# Designing a nanobody against an actinomycete AAA family ATPase

The target is an AAA family ATPase from Actinomycetes, possibly a single domain of the protein. Its site combines several helices with neighbouring loops, offering prolines, aromatic rings, charged side chains and exposed backbone.

Target sequence: MLIWINGAFGSGKTTLTEELKRRLPDALVFDPEWIGFVLRGIVPVPTGNFQDLGLWRRQVISLAVGLVEEYPGRTVIAPMTLVNPRYSQEILGGLRRAGVPLHHVFLKVSAGELERRIAARVFHPGDPERDEAARRWCRERVPECVAAVASLPGDTLVMDGERPTRDLADEVVARVGRFG

Starting nanobody, 125 residues: QVQLVESGGGVVQPGRSLRLSCAASGSTSSIYEMGWYRQAPGKQRELVASILTDNGNTNYADSVKGRFTISRDNSKNTMYLQMNSLKPEDTAVYYCYAMDADFGREFGGGAIIYWGQGTQVTVSS

Backbone model:
């Protein structure tokens, strides 16, 4: 099966993934950003967003399907912000059509809390202008990520990402165990 | 910080050539892509050409394929756009851009983009 951990930048996707891995030690962590890094070394992405590449979306589906098929009985955990409705439909729909048992988790965090987490983060120690540019880029995405909650698929497990990570992991494990 | 300075714009007759330059300075070690956009009066900004800094792979808009060539001099941190067989429809302000790799990992597929100030190209008969 595959668990897609979705949510805004700063919503706690990485922290939840680490906790789930402690509880499911045989889990495979699949970070879809790695495919993006490979592709940006091969083709230009003039929009600045490798999610805009149909090739990235196809390769994410392909690798995820391959992991589920080649490593039966192991849970795949994919932590990735995926809030564009068309791209989300393409990837998550593609996984379902391929027969992947899919659990879509969305960590909901208020705009105010996301802004506080972004403000506290250091991306580029020693380069304040670049660091502020990164924070500004993240802040500009907050409205899109917050708005995405309204259009989530009905089978999405929407969780309060402001709760303790252990409680979030408890809920994920309980929901996954119920269906599988 | 990354700063981009364009040069090489001007006024030319149709069928002639121009070469644009974009010199990058500052913290450029993380730049993985550079390229050119253009904007004509009353039109939306459009991609012209782009190039990867590591391997030189390129992308071109259909409207310029076969006429324009993007290239890069790694030793000078400078990107060029050779524009041949210029047409009046190539008249625009040309903007160079550069993308920073350090932000891609943290932005779910997005990048921080730096822009030059633009250089005017005018093709008139």
């Amino acid at each position: 099966m595959l668990i897609w951990i979705n949510g805004a930048f700063g919503s706690g996707k990485t922290t939840l993934t680490e906790e789930l891995k402690r509880r499911l030690p045989d889990a495979l962590v699949f970070d879809p950003e790695w495919i993006g890094f490979v592709l940006r070394g091969i083709v230009p992405v003039p929009t600045g967003n490798f999610q805009d590449l149909g090739l990235w979306r196809r390769q994410v589906i392909s690798l995820a399907v391959g992991l589920v098929e080649e490593y039966p009985g192991r849970t795949v955990i994919a932590p990735m912000t995926l809030v564009n409705p068309r791209y989300s439909q393409e990837i998550l729909g593609g996984l379902r059509r391929a027969g992947v048992p899919l659990h879509h988790v969305f960590l909901k965090v208020s705009a105010g809390e996301l802004e506080r987490r972004i403000a506290a983060r250091v991306f580029h120690p020693g380069d304040p202008e670049r660091d502020e540019a990164a924070r500004r880029w993240c802040r500009e995405r907050v409205p899109e990520c917050v708005a995405a909650v309204a259009s989530l698929p009905g089978d999405t497990l929407v969780m309060d990402g402001e709760r303790p990570t252990r409680d979030l992991a408890d809920e994920v494990v309980a929901r996954v165990g119920r269906f599988g | 910080q990354v700063q981009l300075v364009e040069s090489g714009g001007g006024v030319v007759q149709p069928g002639r050539s121009l070469r644009l330059s974009c010199a990058a300075s500052g913290s450029t070690s993380s730049i993985y892509e550079m390229g050119w956009y253009r904007q004509a009066p009353g039109k939306q900004r459009e991609l012209v050409a782009s190039i990867l800094t590591d391997n030189g792979n390129t992308n071109y808009a259909d409207s310029v394929k076969g006429r324009f060539t993007i290239s890069r001099d790694n030793s000078k941190n400078t990107m060029y756009l050779q524009m041949n067989s210029l047409k009046p429809e190539d008249t625009a302000v040309y903007y160079c851009y550069a993308m920073d790799a350090d932000f891609g990992r943290e932005f779910g597929g997005g990048a921080i983009i730096y822009w030059g100030q633009g250089t005017q190209v005018t093709v008139s008969s």

Every structure and outcome here is a computational prediction, judged at the interface and never measured. Numbering runs sequentially along each chain, without an antibody scheme. Mutations are always in the binder, mostly in its recognition loops (CDRs), and each variant is built from and compared with the best design so far.

## Contacts across the CDRs

Problem: What follows from Ser30Gly in CDR1 and Met99Gln in CDR3?

Solution: The variant is predicted to bind better and becomes the best design so far. Met99 rests against the target's Val45, Pro46 and Gly48, whereas Gln99 hydrogen-bonds to the backbone of Val45 and Pro46. Position 30 only grazes target Arg130 either way, so the new bonds are the likelier cause.

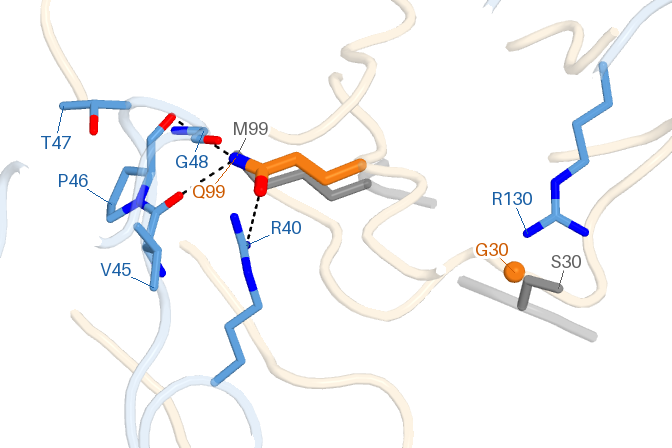
Met99Gln and Ser30Gly near target Val45, Pro46 and Arg130, with old side chains gray, new ones orange and target residues blue. In every panel, a dashed line is a polar contact in that particular model; the text counts only contacts that most of the models share.

Problem: How do Glu33Arg in CDR1 and Asp102Thr and Phe103Leu in CDR3 fare?

Solution: Predicted binding is far worse, and no reliable complex emerges. The binder's Glu33 had hydrogen-bonded to the target's Val45 backbone, Asp102 had paired with its Arg130, and Phe103 had touched its Trp137. Arginine cannot accept a hydrogen bond as glutamate does, which may contribute.

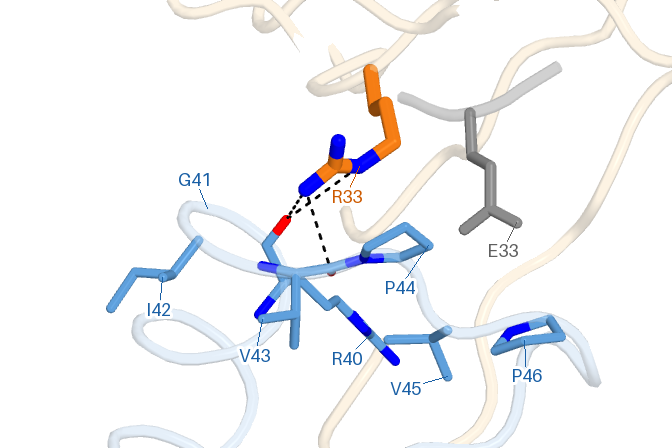
Glu33Arg beside target Pro44, Val45 and Pro46.

Problem: What about Asn59Ile in CDR2, with Ala101Val and Glu106Asp in CDR3?

Solution: This combination is predicted to bind better and is carried forward. Ile59 extends its contact from target Pro44 to Pro46, a good match of nonpolar surfaces, while Val101 stays against target Arg40. The shorter Asp106 gives up the target's Thr14 and Arg121 for a salt bridge with Lys13, despite the like charge of target Glu33 nearby. Binder Asp102 also switches from target Arg130 to His124. No single mutation can claim the gain.

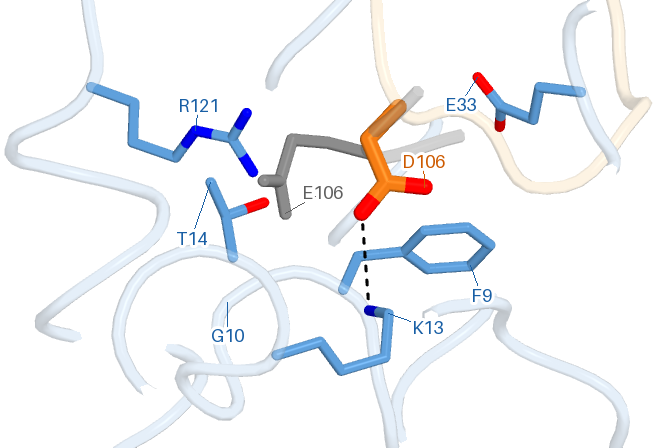
Glu106Asp among target Lys13, Thr14, Glu33 and Arg121.

## CDR2 and the surrounding loops

Problem: What do Asn57Ile and Ile59Phe do in CDR2?

Solution: The pair is predicted to bind worse. Isoleucine's side chain cannot replace Asn57's hydrogen bond to the target's Ile42 backbone. Phe59 meets target Val43 and Pro44 but leaves Pro46, as does binder Tyr97. The extra greasy surface apparently fails to repay these losses.

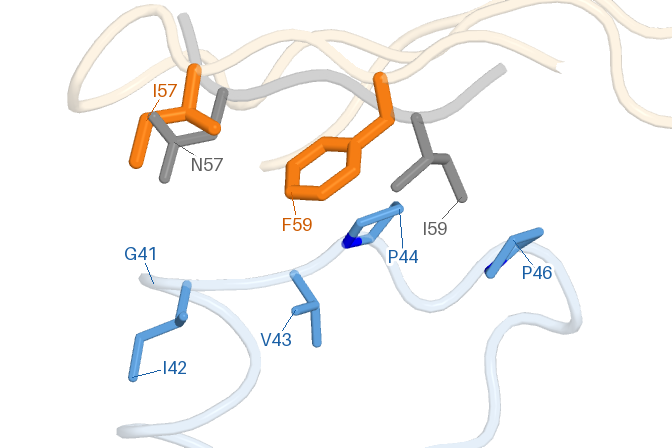
Asn57Ile and Ile59Phe along target Ile42, Val43, Pro44 and Pro46.

Problem: How does the design respond to Gly30Asn in CDR1 with Leu52Pro and Ile59Leu in CDR2?

Solution: It is predicted to bind far worse. Leu52 covers the target from Gly41 to Pro44, but Pro52 reaches only Pro44. Leu59 keeps both target prolines and Asn30 settles against target Arg130, leaving position 52 the main suspect.

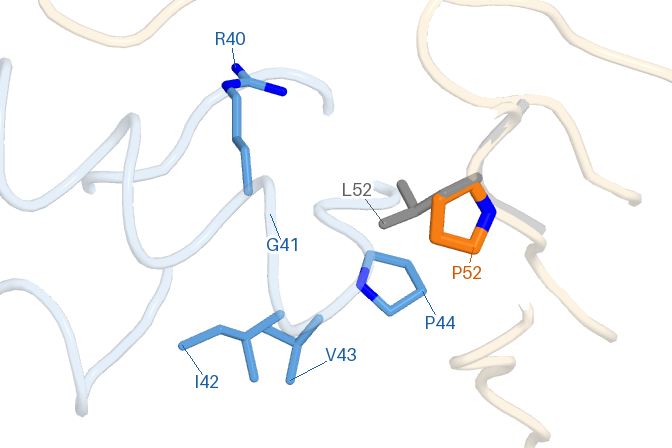
Leu52Pro beside target Gly41 to Pro44.

Problem: Where do Leu52Ser in CDR2 and Gln99Trp and Gly109Trp in CDR3 lead?

Solution: The variant is expected to bind far worse, with no trustworthy placement. Serine is small and polar for Leu52's broad contact. The tryptophans may crowd places where Gln99 and Gly109 had hydrogen-bonded to the target, the glycine reaching its Arg40 and Phe50.

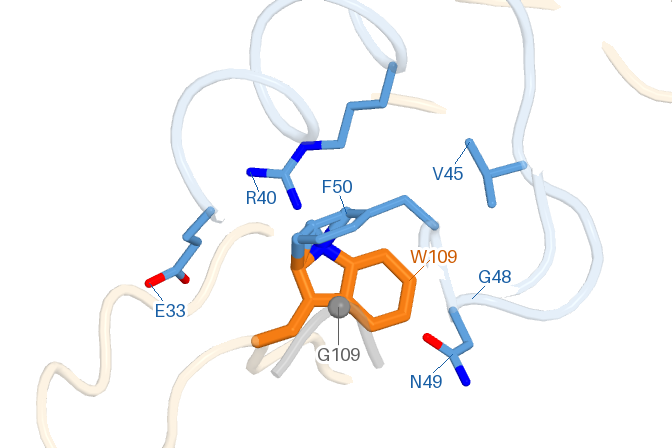
Gly109Trp near target Arg40, Gly48, Asn49 and Phe50.

Problem: What happens with one mutation per CDR: Ser27Thr, Asn57Asp and Arg105Ala?

Solution: The prediction is far worse binding, without a dependable structure. Ser27 had hardly met the target, but Asn57 and Arg105 had hydrogen-bonded to its backbone at Ile42 and Phe123. Neither aspartate nor alanine has a side-chain hydrogen-bond donor, a plausible explanation.

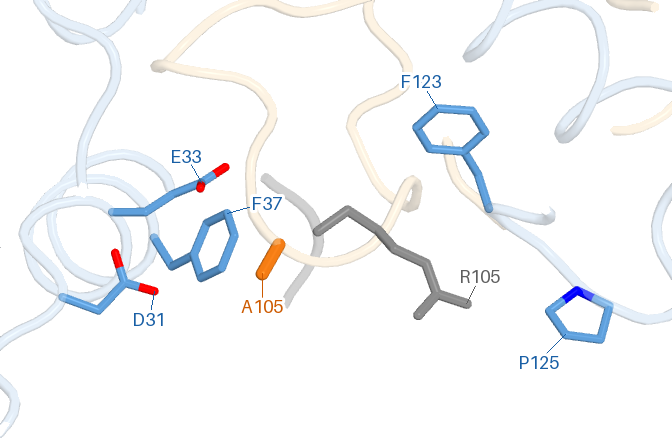
Arg105Ala near target Phe37, Phe123 and Pro125.

Problem: And Ser27Tyr, Ser29Lys and Gly30Glu, all in CDR1?

Solution: Predicted binding is about the same, and the mutations are not kept. The old residues only brush the target's Asp127, Glu129 or Arg130, and the new ones make no lasting contact. This rim seems to contribute little.

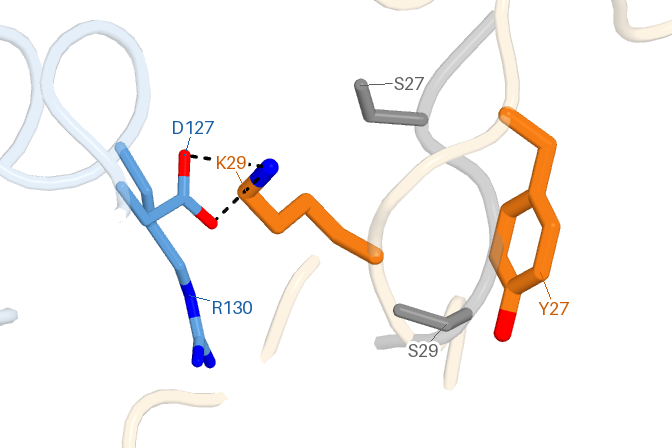
Ser27Tyr and Ser29Lys near target Asp127 and Arg130, with the old binder overlaid on the new pose.

## CDR3 and its neighbours

Problem: What comes of Asp100Tyr, Asp106Tyr and Ala111Tyr in CDR3?

Solution: This variant is predicted to bind far worse. The salt bridges to target Arg130 and Lys13 vanish, as does Ala111's backbone bond to target Gly48. Tyr106 and Tyr111 find the target's Arg121 and Trp137, but binder Phe107 loses target Phe123, Trp137 and Cys138, suggesting a displaced loop.

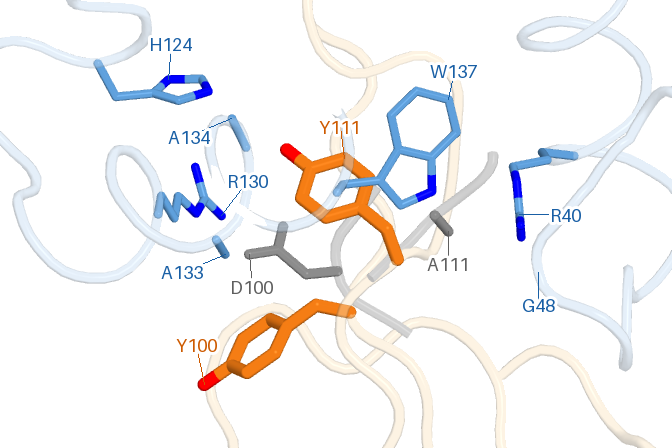
Asp100Tyr and Ala111Tyr near target Gly48, Arg130 and Trp137.

Problem: How does CDR3 take Asp100Pro, Asp102Glu and Gly109Asp?

Solution: Binding is predicted to be far worse. Pro100 touches target Arg130 but has no charge to pair with it. Glu102 loses the hydrogen bond to target His124, and Asp109 loses glycine's backbone bonds to target Arg40 and Phe50. Acidic groups evidently need precise placement here.

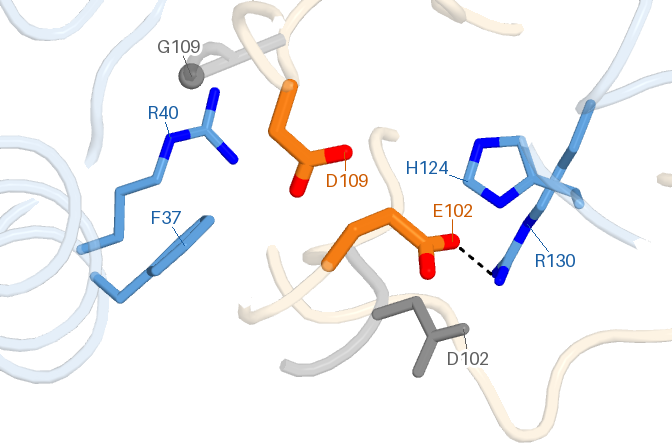
Gly109Asp and Asp102Glu near target Arg40, His124 and Arg130, with the old binder overlaid on the new pose.

Problem: What results from Gly30Asp in CDR1 with Ser50Phe and Leu52Arg in CDR2?

Solution: The variant is predicted to bind far worse and cannot be placed with confidence. Position 30 had been peripheral, but Ser50 and Leu52 had both rested on target Pro44. A bulky ring and a long, charged chain may not fit that largely nonpolar surface.

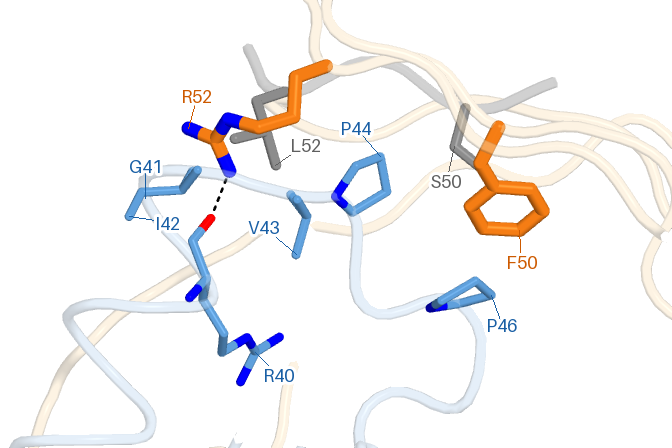
Ser50Phe and Leu52Arg beside target Gly41 to Pro44.

Problem: What do Asp100Tyr and Gly108Asp do together in CDR3?

Solution: They give far worse predicted binding. Tyr100 leans on target Arg130 without a salt bridge. Gly108's backbone bonds to target Glu33 and Gln51; Asp108 keeps only the latter and presses against target Thr81 and Trp137, probably an awkward place for a charge.

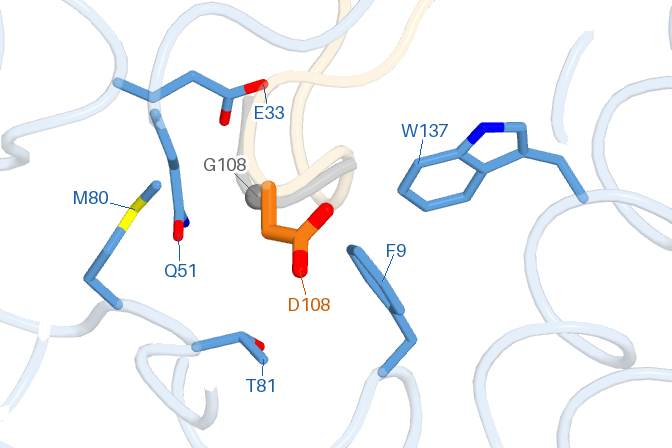
Gly108Asp among target Glu33, Gln51, Thr81 and Trp137.

Problem: How do Glu33Asp in CDR1 and Asp106Ser in CDR3 compare?

Solution: This pair is expected to bind worse. Binder Asp33 keeps the hydrogen bond to target Val45 but no longer packs against it. Ser106 hydrogen-bonds to target Glu33, removing the repulsion but also the Lys13 salt bridge. Either loss could outweigh that relief.

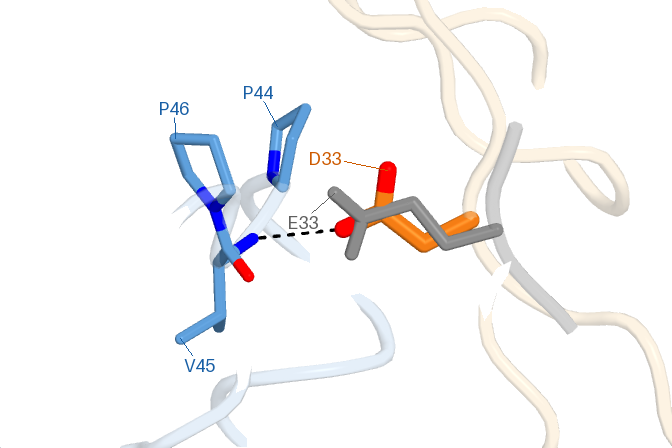
Glu33Asp beside target Pro44, Val45 and Pro46.

Problem: What about Asp106Glu and Gly108Thr in CDR3?

Solution: Far worse binding is predicted. Glu106 loses target Lys13 and only skims Phe9 and Arg121. Thr108 contacts target Glu33 and Phe37 but loses the bond to Gln51. Glutamate served at 106 in the starting design, so a loop shifted by threonine may be the larger problem.

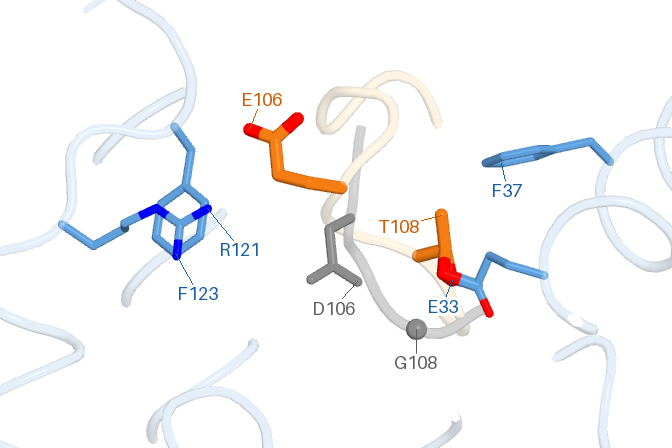
Gly108Thr and Asp106Glu near target Glu33, Phe37 and Arg121, with the old binder overlaid on the new pose.

## The target's proline-rich loop and aromatic patch

Problem: What is the effect of Leu52Trp in CDR2 with Tyr97Arg and Phe107Tyr in CDR3?

Solution: The design is predicted to bind far worse, and its pose is uncertain. Leu52 and Tyr97 had lain on the target's proline-rich loop, and Phe107 among its Phe123, Ala134, Trp137 and Cys138. Added bulk, charge or a buried hydroxyl could each disturb these contacts.

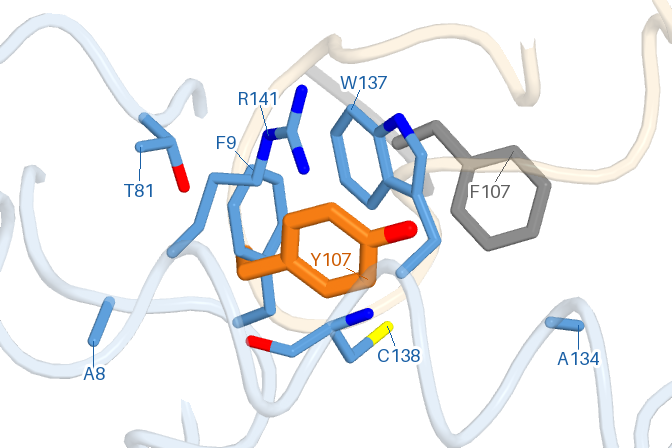
Phe107Tyr near target Ala134, Trp137 and Cys138, with the variant overlaid on the earlier design's pose.

Problem: How do Tyr32Glu in CDR1 and Gln99Ile and Phe103Arg in CDR3 turn out?

Solution: The variant is predicted to bind better and becomes the best design so far. Arg103 leaves target Arg40 but stays against Phe37 and adds a hydrogen bond to its backbone. Glu32 loses target Gly41, and Ile99 exchanges glutamine's hydrogen bonds for nonpolar contact with target Pro46. With so much given up, the contacts only partly explain the gain.

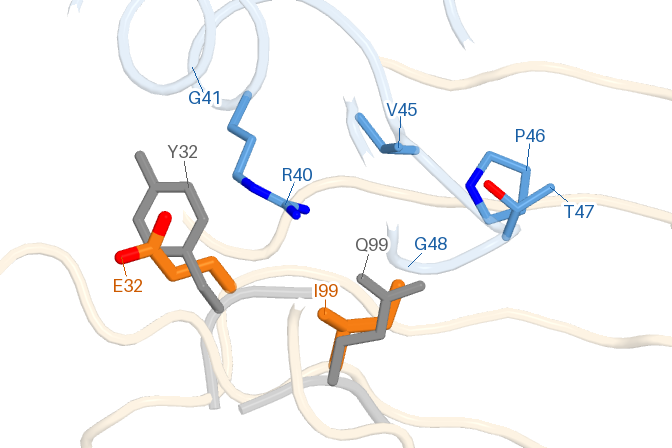
Gln99Ile and Tyr32Glu near target Arg40, Gly41, Val45 and Pro46.

Problem: What follows from Ile59Pro in CDR2 with Asp102Leu and Gly109Ser in CDR3?

Solution: Predicted binding is worse. Pro59 loses target Pro46, as does binder Ile99. Leu102 trades the hydrogen bond to target His124 for contact with Ala134 and Trp137. Ser109 keeps the bond to target Arg40 and adds one to Asn49, but loses the backbone pairing with Phe50. The new contacts apparently fall short of the old.

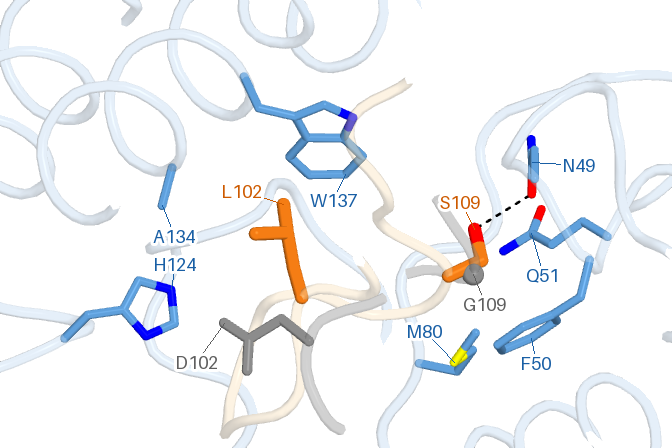
Gly109Ser and Asp102Leu near target Asn49, Phe50, His124 and Trp137.

Problem: What do Asp100Asn and Gly108Phe do in CDR3?

Solution: The variant is predicted to bind far worse. Asn100, similar in shape to aspartate but uncharged, loses target Arg130. Phe108 meets target Thr81 and Trp137 but forfeits glycine's backbone bonds. Binder Asp106 also loses target Lys13, hinting that the loop moves to make room.

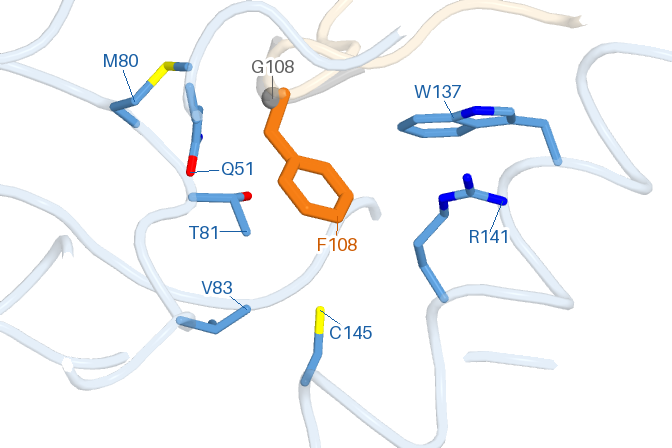
Gly108Phe near target Gln51, Thr81 and Trp137.

## What this target wants from a binder

The best design overall carries Ser30Gly, Tyr32Glu, Asn59Ile, Gln99Ile (originally Met99), Ala101Val, Phe103Arg and Glu106Asp. It is predicted to bind far better than the start, with a confidently modelled interface.

Final sequence: QVQLVESGGGVVQPGRSLRLSCAASGSTSGIEEMGWYRQAPGKQRELVASILTDNGNTIYADSVKGRFTISRDNSKNTMYLQMNSLKPEDTAVYYCYAIDVDRGRDFGGGAIIYWGQGTQVTVSS

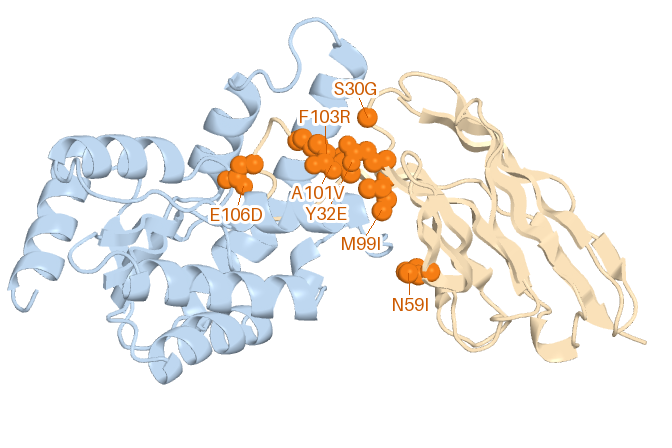
The final complex, with the target pale blue, the binder pale orange and side chains that differ from the start as orange spheres.

Mutations always came in groups, so preferences at single positions are inferences. Along the target's Gly41 to Pro46, the predictions favor moderately sized nonpolar side chains, notably binder Leu52 and Ile59, with Tyr97 and Ile99 on Pro46. Binder Glu33, Tyr37, Asn55 and Asn57 supply hydrogen bonds to this stretch's backbone.

In CDR3, they favor Asp100 and Asp106 facing target Arg130 and Lys13, and Asp102 beside target His124. Binder Arg103 and Arg105 reach the target's backbone, while Phe107 and Ile112 cover the patch around its Trp137. Glycines at binder positions 108 and 109 seem to let the loop approach closely enough for backbone bonding.

The predictions argue against replacing binder Leu52, removing Asp100's charge, or adding side chains at 108 and 109, especially bulky or charged ones. Binder positions 27, 29 and 30 appear tolerant but offer little.